# Shaping a minibinder for phycocyanin operon protein Z

A tyrosine on one of the target's helices offers a binder both an aromatic face to lean against and a hydroxyl for hydrogen bonding. It belongs to uncharacterized phycocyanin operon protein Z from Pseudanabaena tenuis, paired here with a 64-residue minibinder. All structures and binding effects described below are computed, not measured.

Target sequence: MSIETFFQQLKHPNPNVRNQGMWGIADNYDAEVINRLMALLDEEDTTYRRAAVKTLGAIGHASVTPLVAALLNSDNMTVRSSAAKALAQVVICHPDEPLSEEGVQGLKAALQDPNPVVNIASVMAMGEIGAPVVHLLIEALQTTENPALAVSLVNAIASTGDSRGIDVLQAIINDEAADSYVRETATSAISRLEMVAGFKRN

Starting binder: MAFLRRRAREDPNFGLYFRIYLRERRRYRRTGTAESRRRLRLLVHFARVMYAVFFDEPTDEIRV

Co-folded model of the target and the binder:
Amino acid sequence: MSIETFFQQLKHPNPNVRNQGMWGIADNYDAEVINRLMALLDEEDTTYRRAAVKTLGAIGHASVTPLVAALLNSDNMTVRSSAAKALAQVVICHPDEPLSEEGVQGLKAALQDPNPVVNIASVMAMGEIGAPVVHLLIEALQTTENPALAVSLVNAIASTGDSRGIDVLQAIINDEAADSYVRETATSAISRLEMVAGFKRN
Amino acid sequence: MAFLRRRAREDPNFGLYFRIYLRERRRYRRTGTAESRRRLRLLVHFARVMYAVFFDEPTDEIRV
Repeated sequence: MSIETFFQQLKHPNPNVRNQGMWGIADNYDAEVINRLMALLDEEDTTYRRAAVKTLGAIGHASVTPLVAALLNSDNMTVRSSAAKALAQVVICHPDEPLSEEGVQGLKAALQDPNPVVNIASVMAMGEIGAPVVHLLIEALQTTENPALAVSLVNAIASTGDSRGIDVLQAIINDEAADSYVRETATSAISRLEMVAGFKRN
Repeated sequence: MAFLRRRAREDPNFGLYFRIYLRERRRYRRTGTAESRRRLRLLVHFARVMYAVFFDEPTDEIRV
């Protein structure tokens, strides 16, 4: 089956067909295929764009360098946010292979992106990485004065399941000067985090 | 509203932000205070951002 057939499958309305195209590409890629997928990160058709993002993730660590370059250097916010989401997909599709230092540092830098869609997508990607970056998420939460970013960081810390987040979330809950929306989010998040941490002790 | 409720079921992370928005929207529509309107406008902006993050497209369906 040809590469062209796999790319046609990425546009298919049936998600099972898109998944076949995705793995067909991931098993048969070269640098030109990666470049072609990168060109789809601002594709107007949301189904096709999302399929390209997932396919870069399925390819895995060969995608990381071009994704980090797009995340940090593209003038197009859709390309930047798609790149953050694709880095999350690398982690999701390859749980046995830690994301490279380049990937982690790229996402860390993107936390400072002026576009809220991009910086929140980057926070969420770090949440998928989990325990290896929870200290970076905690540091960002403790230094931000942006309530929207703080809410996203609270949820990312909870999603790591790492007990190191408990003290910082509790401090926010107890801080009467903190934004009420951030405190409410921390209250919900800490219940989930404490449940997971409690099960791990047993 | 049916559309947004379906999206909230498709992604539980968006669902969390959507439920907080709905609660504050009901509070504003009940009370009408300037404080509740200000809080709701912040939540509308935030929920629209989260929608774009989770679904890769903007929405006008989240509003005051």

That target tyrosine, Y181, has polar neighbours in D179, S180 and E184. The site continues across a largely nonpolar surface, including P116, V117, I120, M124, A148 and V151, to a basic patch of R49, R50 and K85. The binder covers it with helices 2 and 3 and the following loop. The starting binder serves as the current lead until a variant outranks it.

## 1. Y17F

The predicted effect of Y17F is neutral. In binder helix 2, Y17 rests against target V151 and hydrogen-bonds to N155. Phenylalanine lacks the hydroxyl and holds no consistent contact. New interactions elsewhere, including binder E24 with target Y181, may compensate. Tyrosine stays.

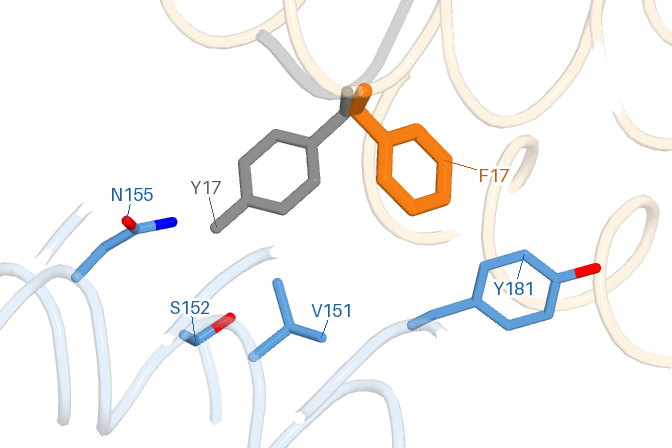
Y17F near target V151, S152, N155 and Y181, with the old side chain gray, the new one orange and target residues blue. Each close-up shows one of several predicted models, with close polar atoms joined by dashes; the text goes by what most predictions agree on, which may be fewer bonds.

## 2. A52T and D56E

Together, A52T and D56E have a negative predicted effect. Binder A52, in helix 3, only grazes target K85 and V117, while loop residue D56 forms salt bridges with target R50 and K85. The variant cannot be placed reliably on the target, so its contacts offer no explanation. Neither substitution is kept.

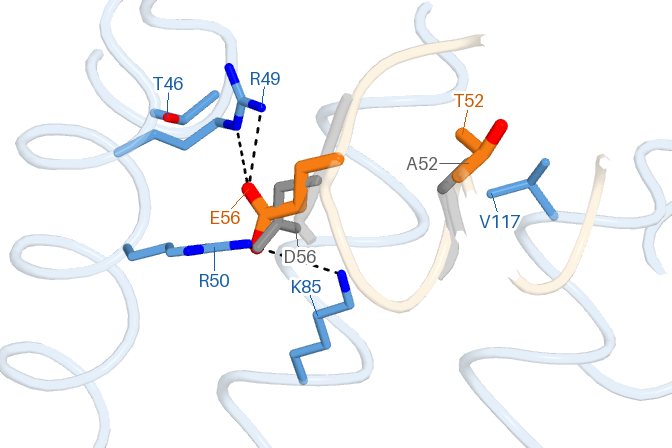
A52T and D56E with target T46, R49, R50, K85 and V117.

## 3. E57T

For E57T, the prediction is essentially unchanged. Glutamate and threonine both merely brush target T46 from the binder's loop, suggesting that this position's charge matters little. The current lead stands.

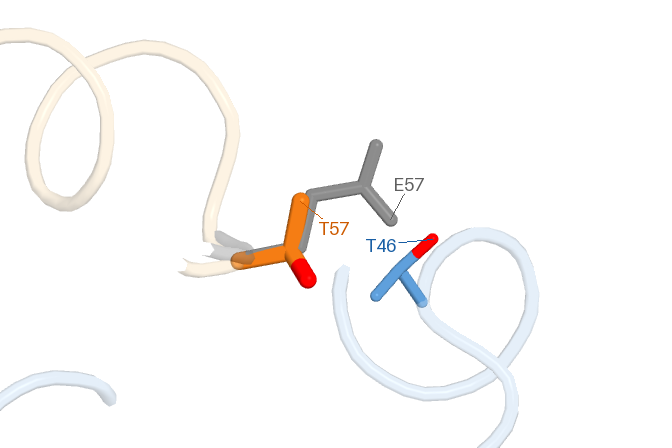
E57T beside target T46.

## 4. D56G

D56G has a negative predicted effect and is set aside. Glycine removes the carboxylate that pairs with target R50 and K85, and it makes a loop more flexible. Either could matter in this background, but the model finds no dependable binding arrangement to inspect.

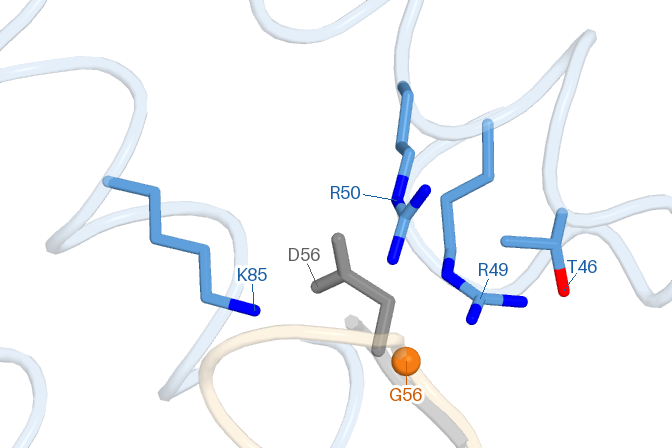
D56G with target T46, R49, R50 and K85.

## 5. F46L and D56G

Combining F46L with D56G gives a large positive predicted effect, and this variant becomes the current lead. In binder helix 3, F46 lies against target A148, V151 and Y181; leucine retains A148 and V151. Binder G56 loses the aspartate's salt bridges but keeps the backbone hydrogen bond to target R49. Meanwhile, binder E35 and R38 gain polar contacts with target S180 and D179, respectively.

Because D56G alone is unfavorable, the comparison points to F46L as the source of the gain. A smaller, nonaromatic side chain may let helix 3 settle better on this surface.

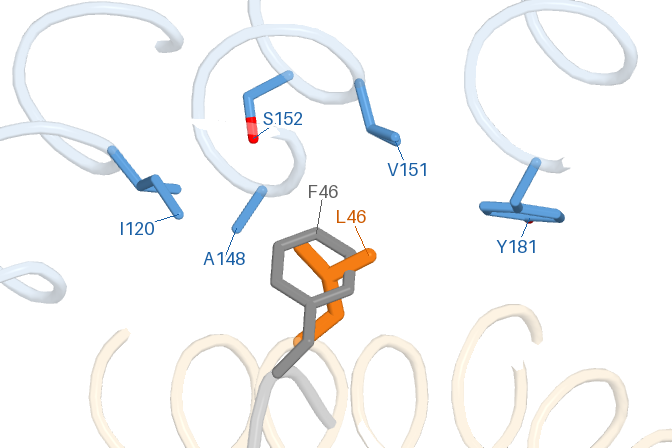
F46L among target I120, A148, V151, S152 and Y181.

## 6. F54V

A slightly positive predicted effect follows from F54V, which is carried forward. At the end of binder helix 3, valine gives up the ring's contact with target M124 while preserving the backbone hydrogen bond to R50. Binder Y17 gains contact with target V151, and binder M50 leaves target I120. These exchanges do not clearly explain the small gain.

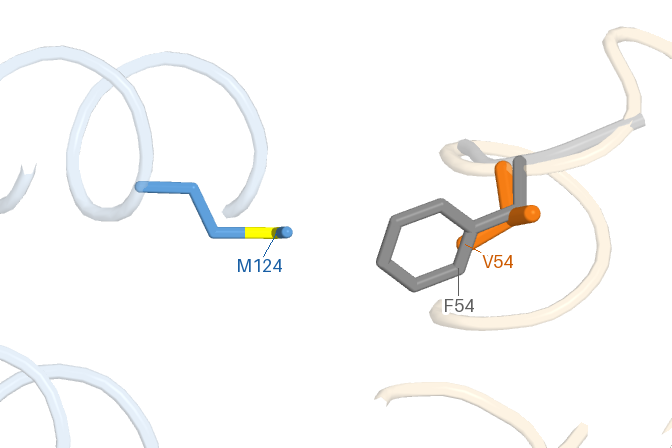
F54V beside target M124.

## 7. N13K and I20A

The predicted effect of N13K with I20A is positive, and both helix 2 substitutions enter the current lead. Lysine keeps the asparagine's contact with target M124 and adds a salt bridge to E128. Alanine largely withdraws from target Y181, which binder E24 now lies against. Binder L16 and Y17 also settle against target N155, although binder R23 and R39 lose polar contacts.

Charge pairing, reduced bulk or both could be responsible; this variant does not separate them.

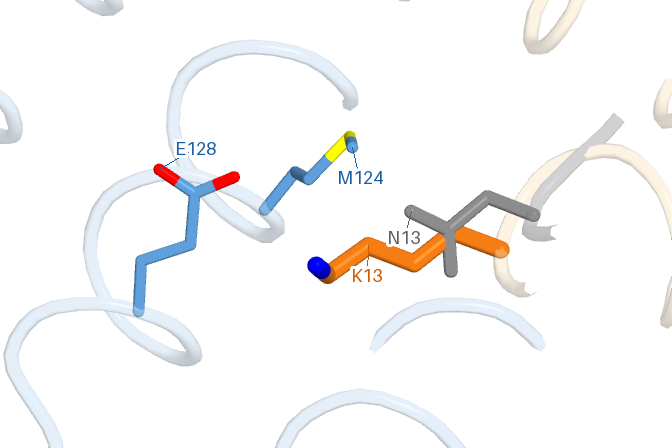
N13K with target M124 and E128.

## 8. R27E and V53I

R27E and V53I are jointly neutral in the prediction, so neither is retained. Binder R27, in helix 2, only skims target E184, and glutamate finds no lasting partner. In helix 3, isoleucine meets the same target residues as valine (V117, I120, A121 and M124) and keeps the backbone hydrogen bond to K85. Its extra carbon appears to add little.

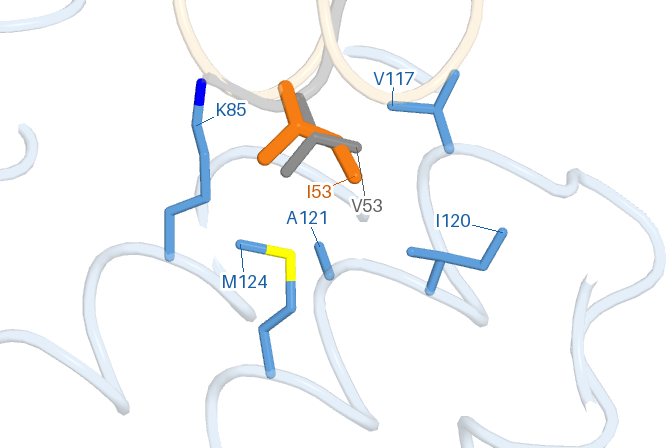
V53I with target K85, V117, I120, A121 and M124.

## 9. Y17S and V49L

With Y17S and V49L, the predicted effect is negative, and the current lead is unchanged. Serine loses the tyrosine's hydrogen bond and packing with target N155, and neighbouring binder L16 also leaves that residue. In helix 3, leucine touches target P116, V117 and I120 just as valine does.

Since Y17F is tolerated in the starting binder, losing the ring is a more plausible cost than losing its hydrogen bond. Crowding by leucine remains possible too.

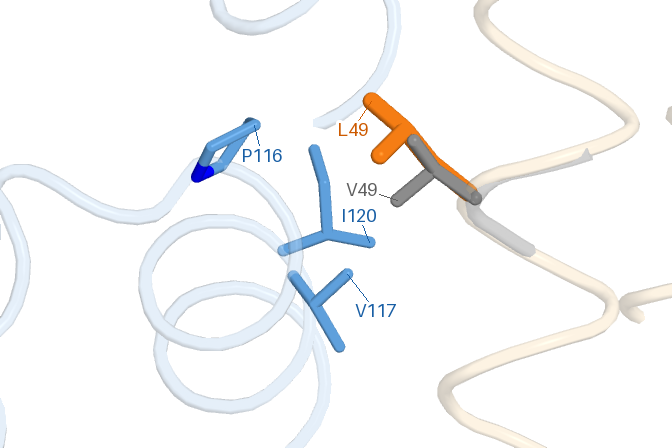
V49L against target P116, V117 and I120.

## 10. L42F and G56E

Pairing L42F with G56E produces a negative predicted effect. Binder L42, in helix 3, sits against target P147, A148 and Y181, and phenylalanine adds V151. In the loop, glutamate replaces glycine's backbone hydrogen bond with salt bridges to target R49, R50 and K85.

Additional contacts need not mean a better fit. The ring may crowd the helix, or the charged pairs may not repay the cost of shedding water. Both substitutions are dropped.

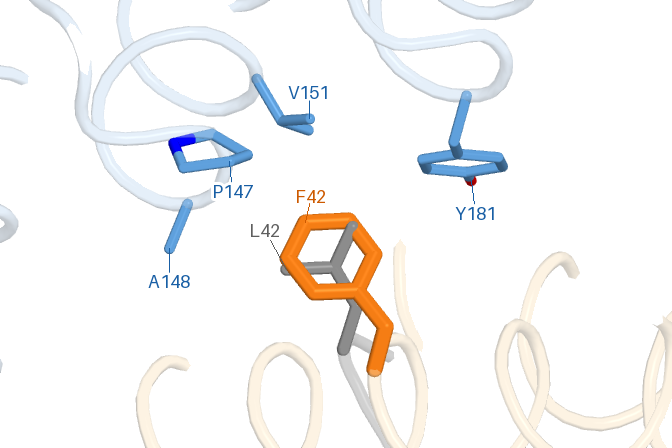
L42F among target P147, A148, V151 and Y181.

## 11. L42V

L42V is negative in its predicted effect. The shorter valine still reaches target A148 but loses P147 and Y181, and binder E24 also parts from that tyrosine. Leucine is retained: it seems long enough to span this patch without the bulk of an aromatic ring.

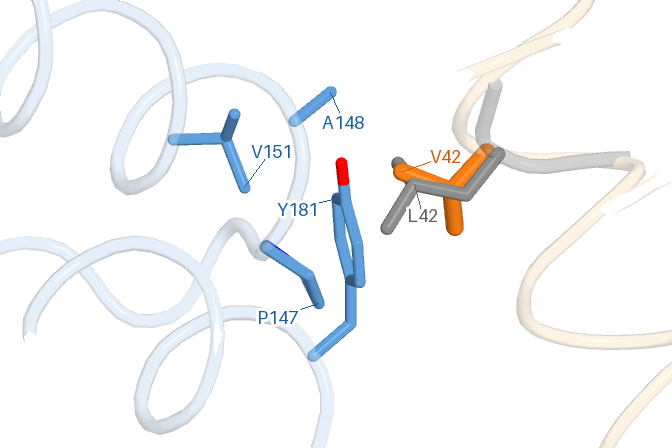
L42V among target P147, A148, V151 and Y181.

## 12. L43A

The predicted effect of L43A is slightly positive, making this variant the current lead. Alanine in binder helix 3 maintains leucine's contact with target Y181. One turn away, binder R39 gains hydrogen bonds to the side chain and backbone of target S180. Trimming position 43 may allow that closer approach.

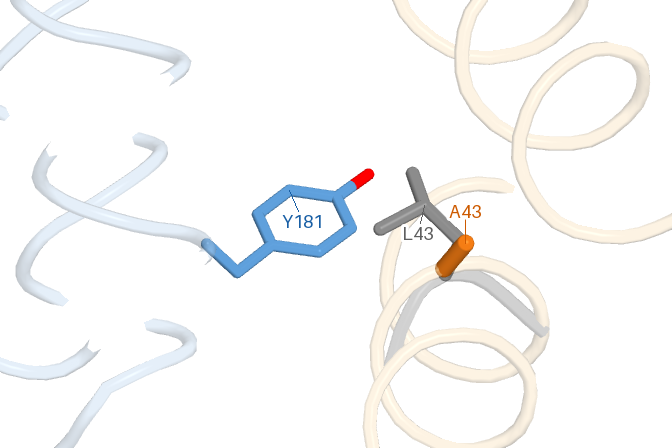
L43A beside target Y181.

## 13. K13E and V53I

K13E with V53I leaves the prediction about level, and neither is adopted. Binder E13 still touches target M124, but a salt bridge with target E128 gives way to a close pairing of like charges. Binder I53 adds packing against target K85 and I120. The effects may cancel, or the salt bridge may simply contribute little.

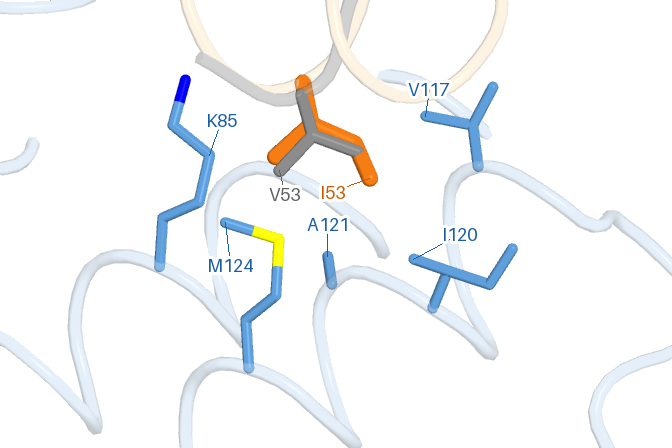
V53I near target K85, V117, I120, A121 and M124.

## 14. R39N

R39N has a neutral predicted effect. Asparagine in binder helix 3 stays against target Y181 but loses arginine's hydrogen bonds to S180 and salt bridge to E184. These polar links appear dispensable, which cautions against crediting them for the gain from L43A. The current lead keeps arginine.

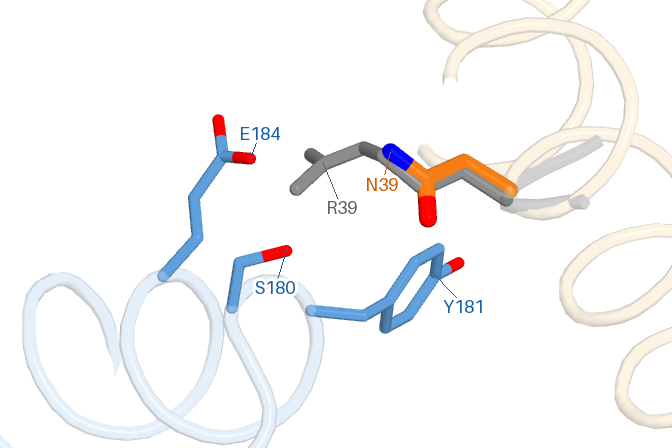
R39N with target S180, Y181 and E184.

## 15. V53M

No appreciable predicted effect comes from V53M. Methionine preserves valine's contacts and extends its packing to target K85 and I120. Elsewhere, binder Y17 and M50 reach target I120, while binder K13 loses its salt bridge. Position 53 seems to accept a longer nonpolar side chain without profiting from it, and valine stays.

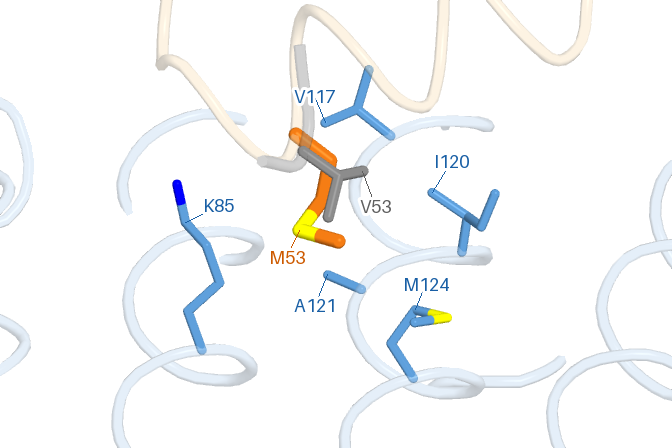
V53M with target K85, V117, I120, A121 and M124.

## 16. L16Y and V53I

For L16Y together with V53I, the predicted effect is neutral. In binder helix 2, L16 touches target N155 and R192, whereas tyrosine keeps only N155. Isoleucine again adds packing against target K85 and I120, and the salt bridge from binder K13 disappears. Gains and losses may be small or balanced; the current lead remains.

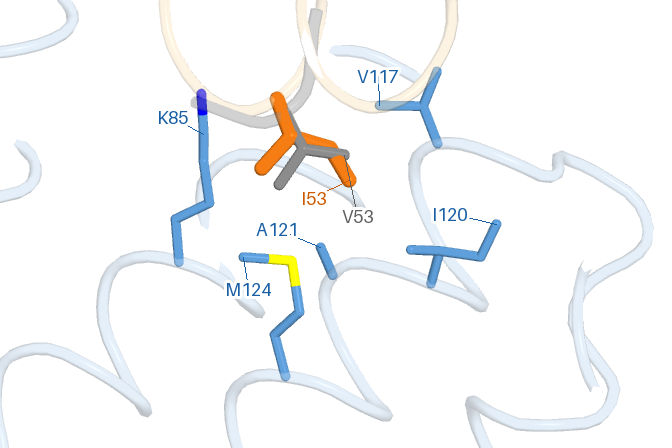
V53I alongside target K85, V117, I120, A121 and M124.

## 17. R27N

The prediction for R27N is neutral, and the substitution is not kept. In the current lead, R27 reaches from helix 2 to form a salt bridge with target E184. Asparagine makes no persistent contact, again suggesting that an individual charge pair with E184 is worth little.

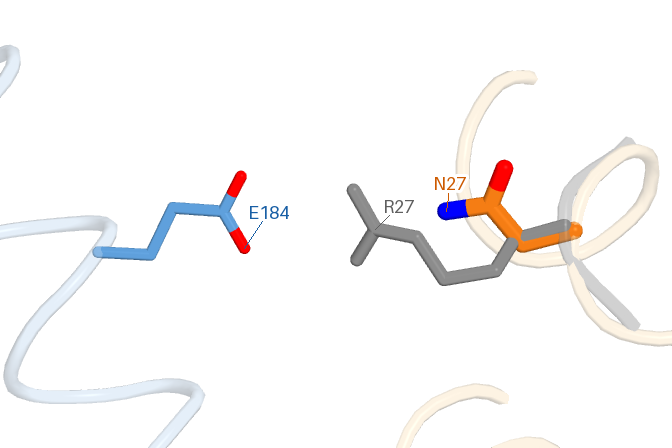
R27N near target E184.

## What this target wants from a binder

The best design overall is variant 12, which carries N13K, I20A, L43A, F46L, F54V and D56G. It ranks far above the starting binder, and its interface is predicted with confidence.

Final binder: MAFLRRRAREDPKFGLYFRAYLRERRRYRRTGTAESRRRLRLAVHLARVMYAVVFGEPTDEIRV

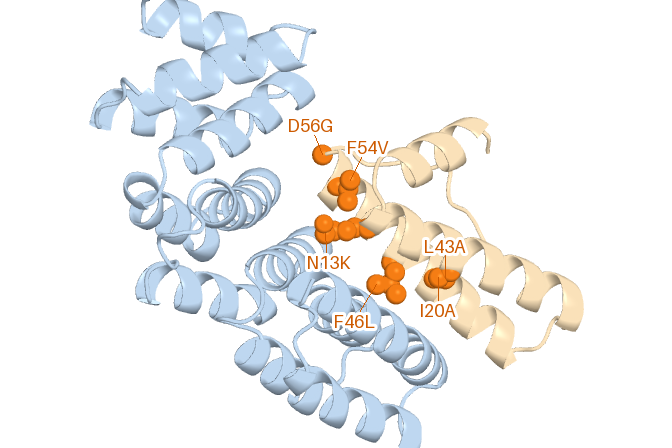
The final complex, with the target pale blue, the binder pale orange and side chains that differ from the start as orange spheres.

The predictions favor a helix 3 face built from modestly sized nonpolar side chains. Leucines at binder positions 42 and 46 cover the target surface formed by P147, A148, V151 and Y181, with leucine at 46 giving the clearest benefit. Alanine at 43 and valine at 54 are slightly preferred to the larger starting residues. Binder V49 and V53 cover the patch around target V117, and position 53 also accepts isoleucine or methionine.

On binder helix 2, the predictions favor K13 and A20 as a pair and, tentatively, an aromatic ring at 17 beside target N155. Salt bridges from binder positions 13, 27 and 39 appear individually optional. Glycine at 56 is accommodated alongside L46 but is unfavorable as a lone change to the starting binder.

The choices to avoid, by these predictions, are phenylalanine at 46 and valine at 42, along with the pairs A52T with D56E, Y17S with V49L, and L42F with G56E. Overall, the modelled interface favors well-matched side-chain size over added bulk or extra salt bridges.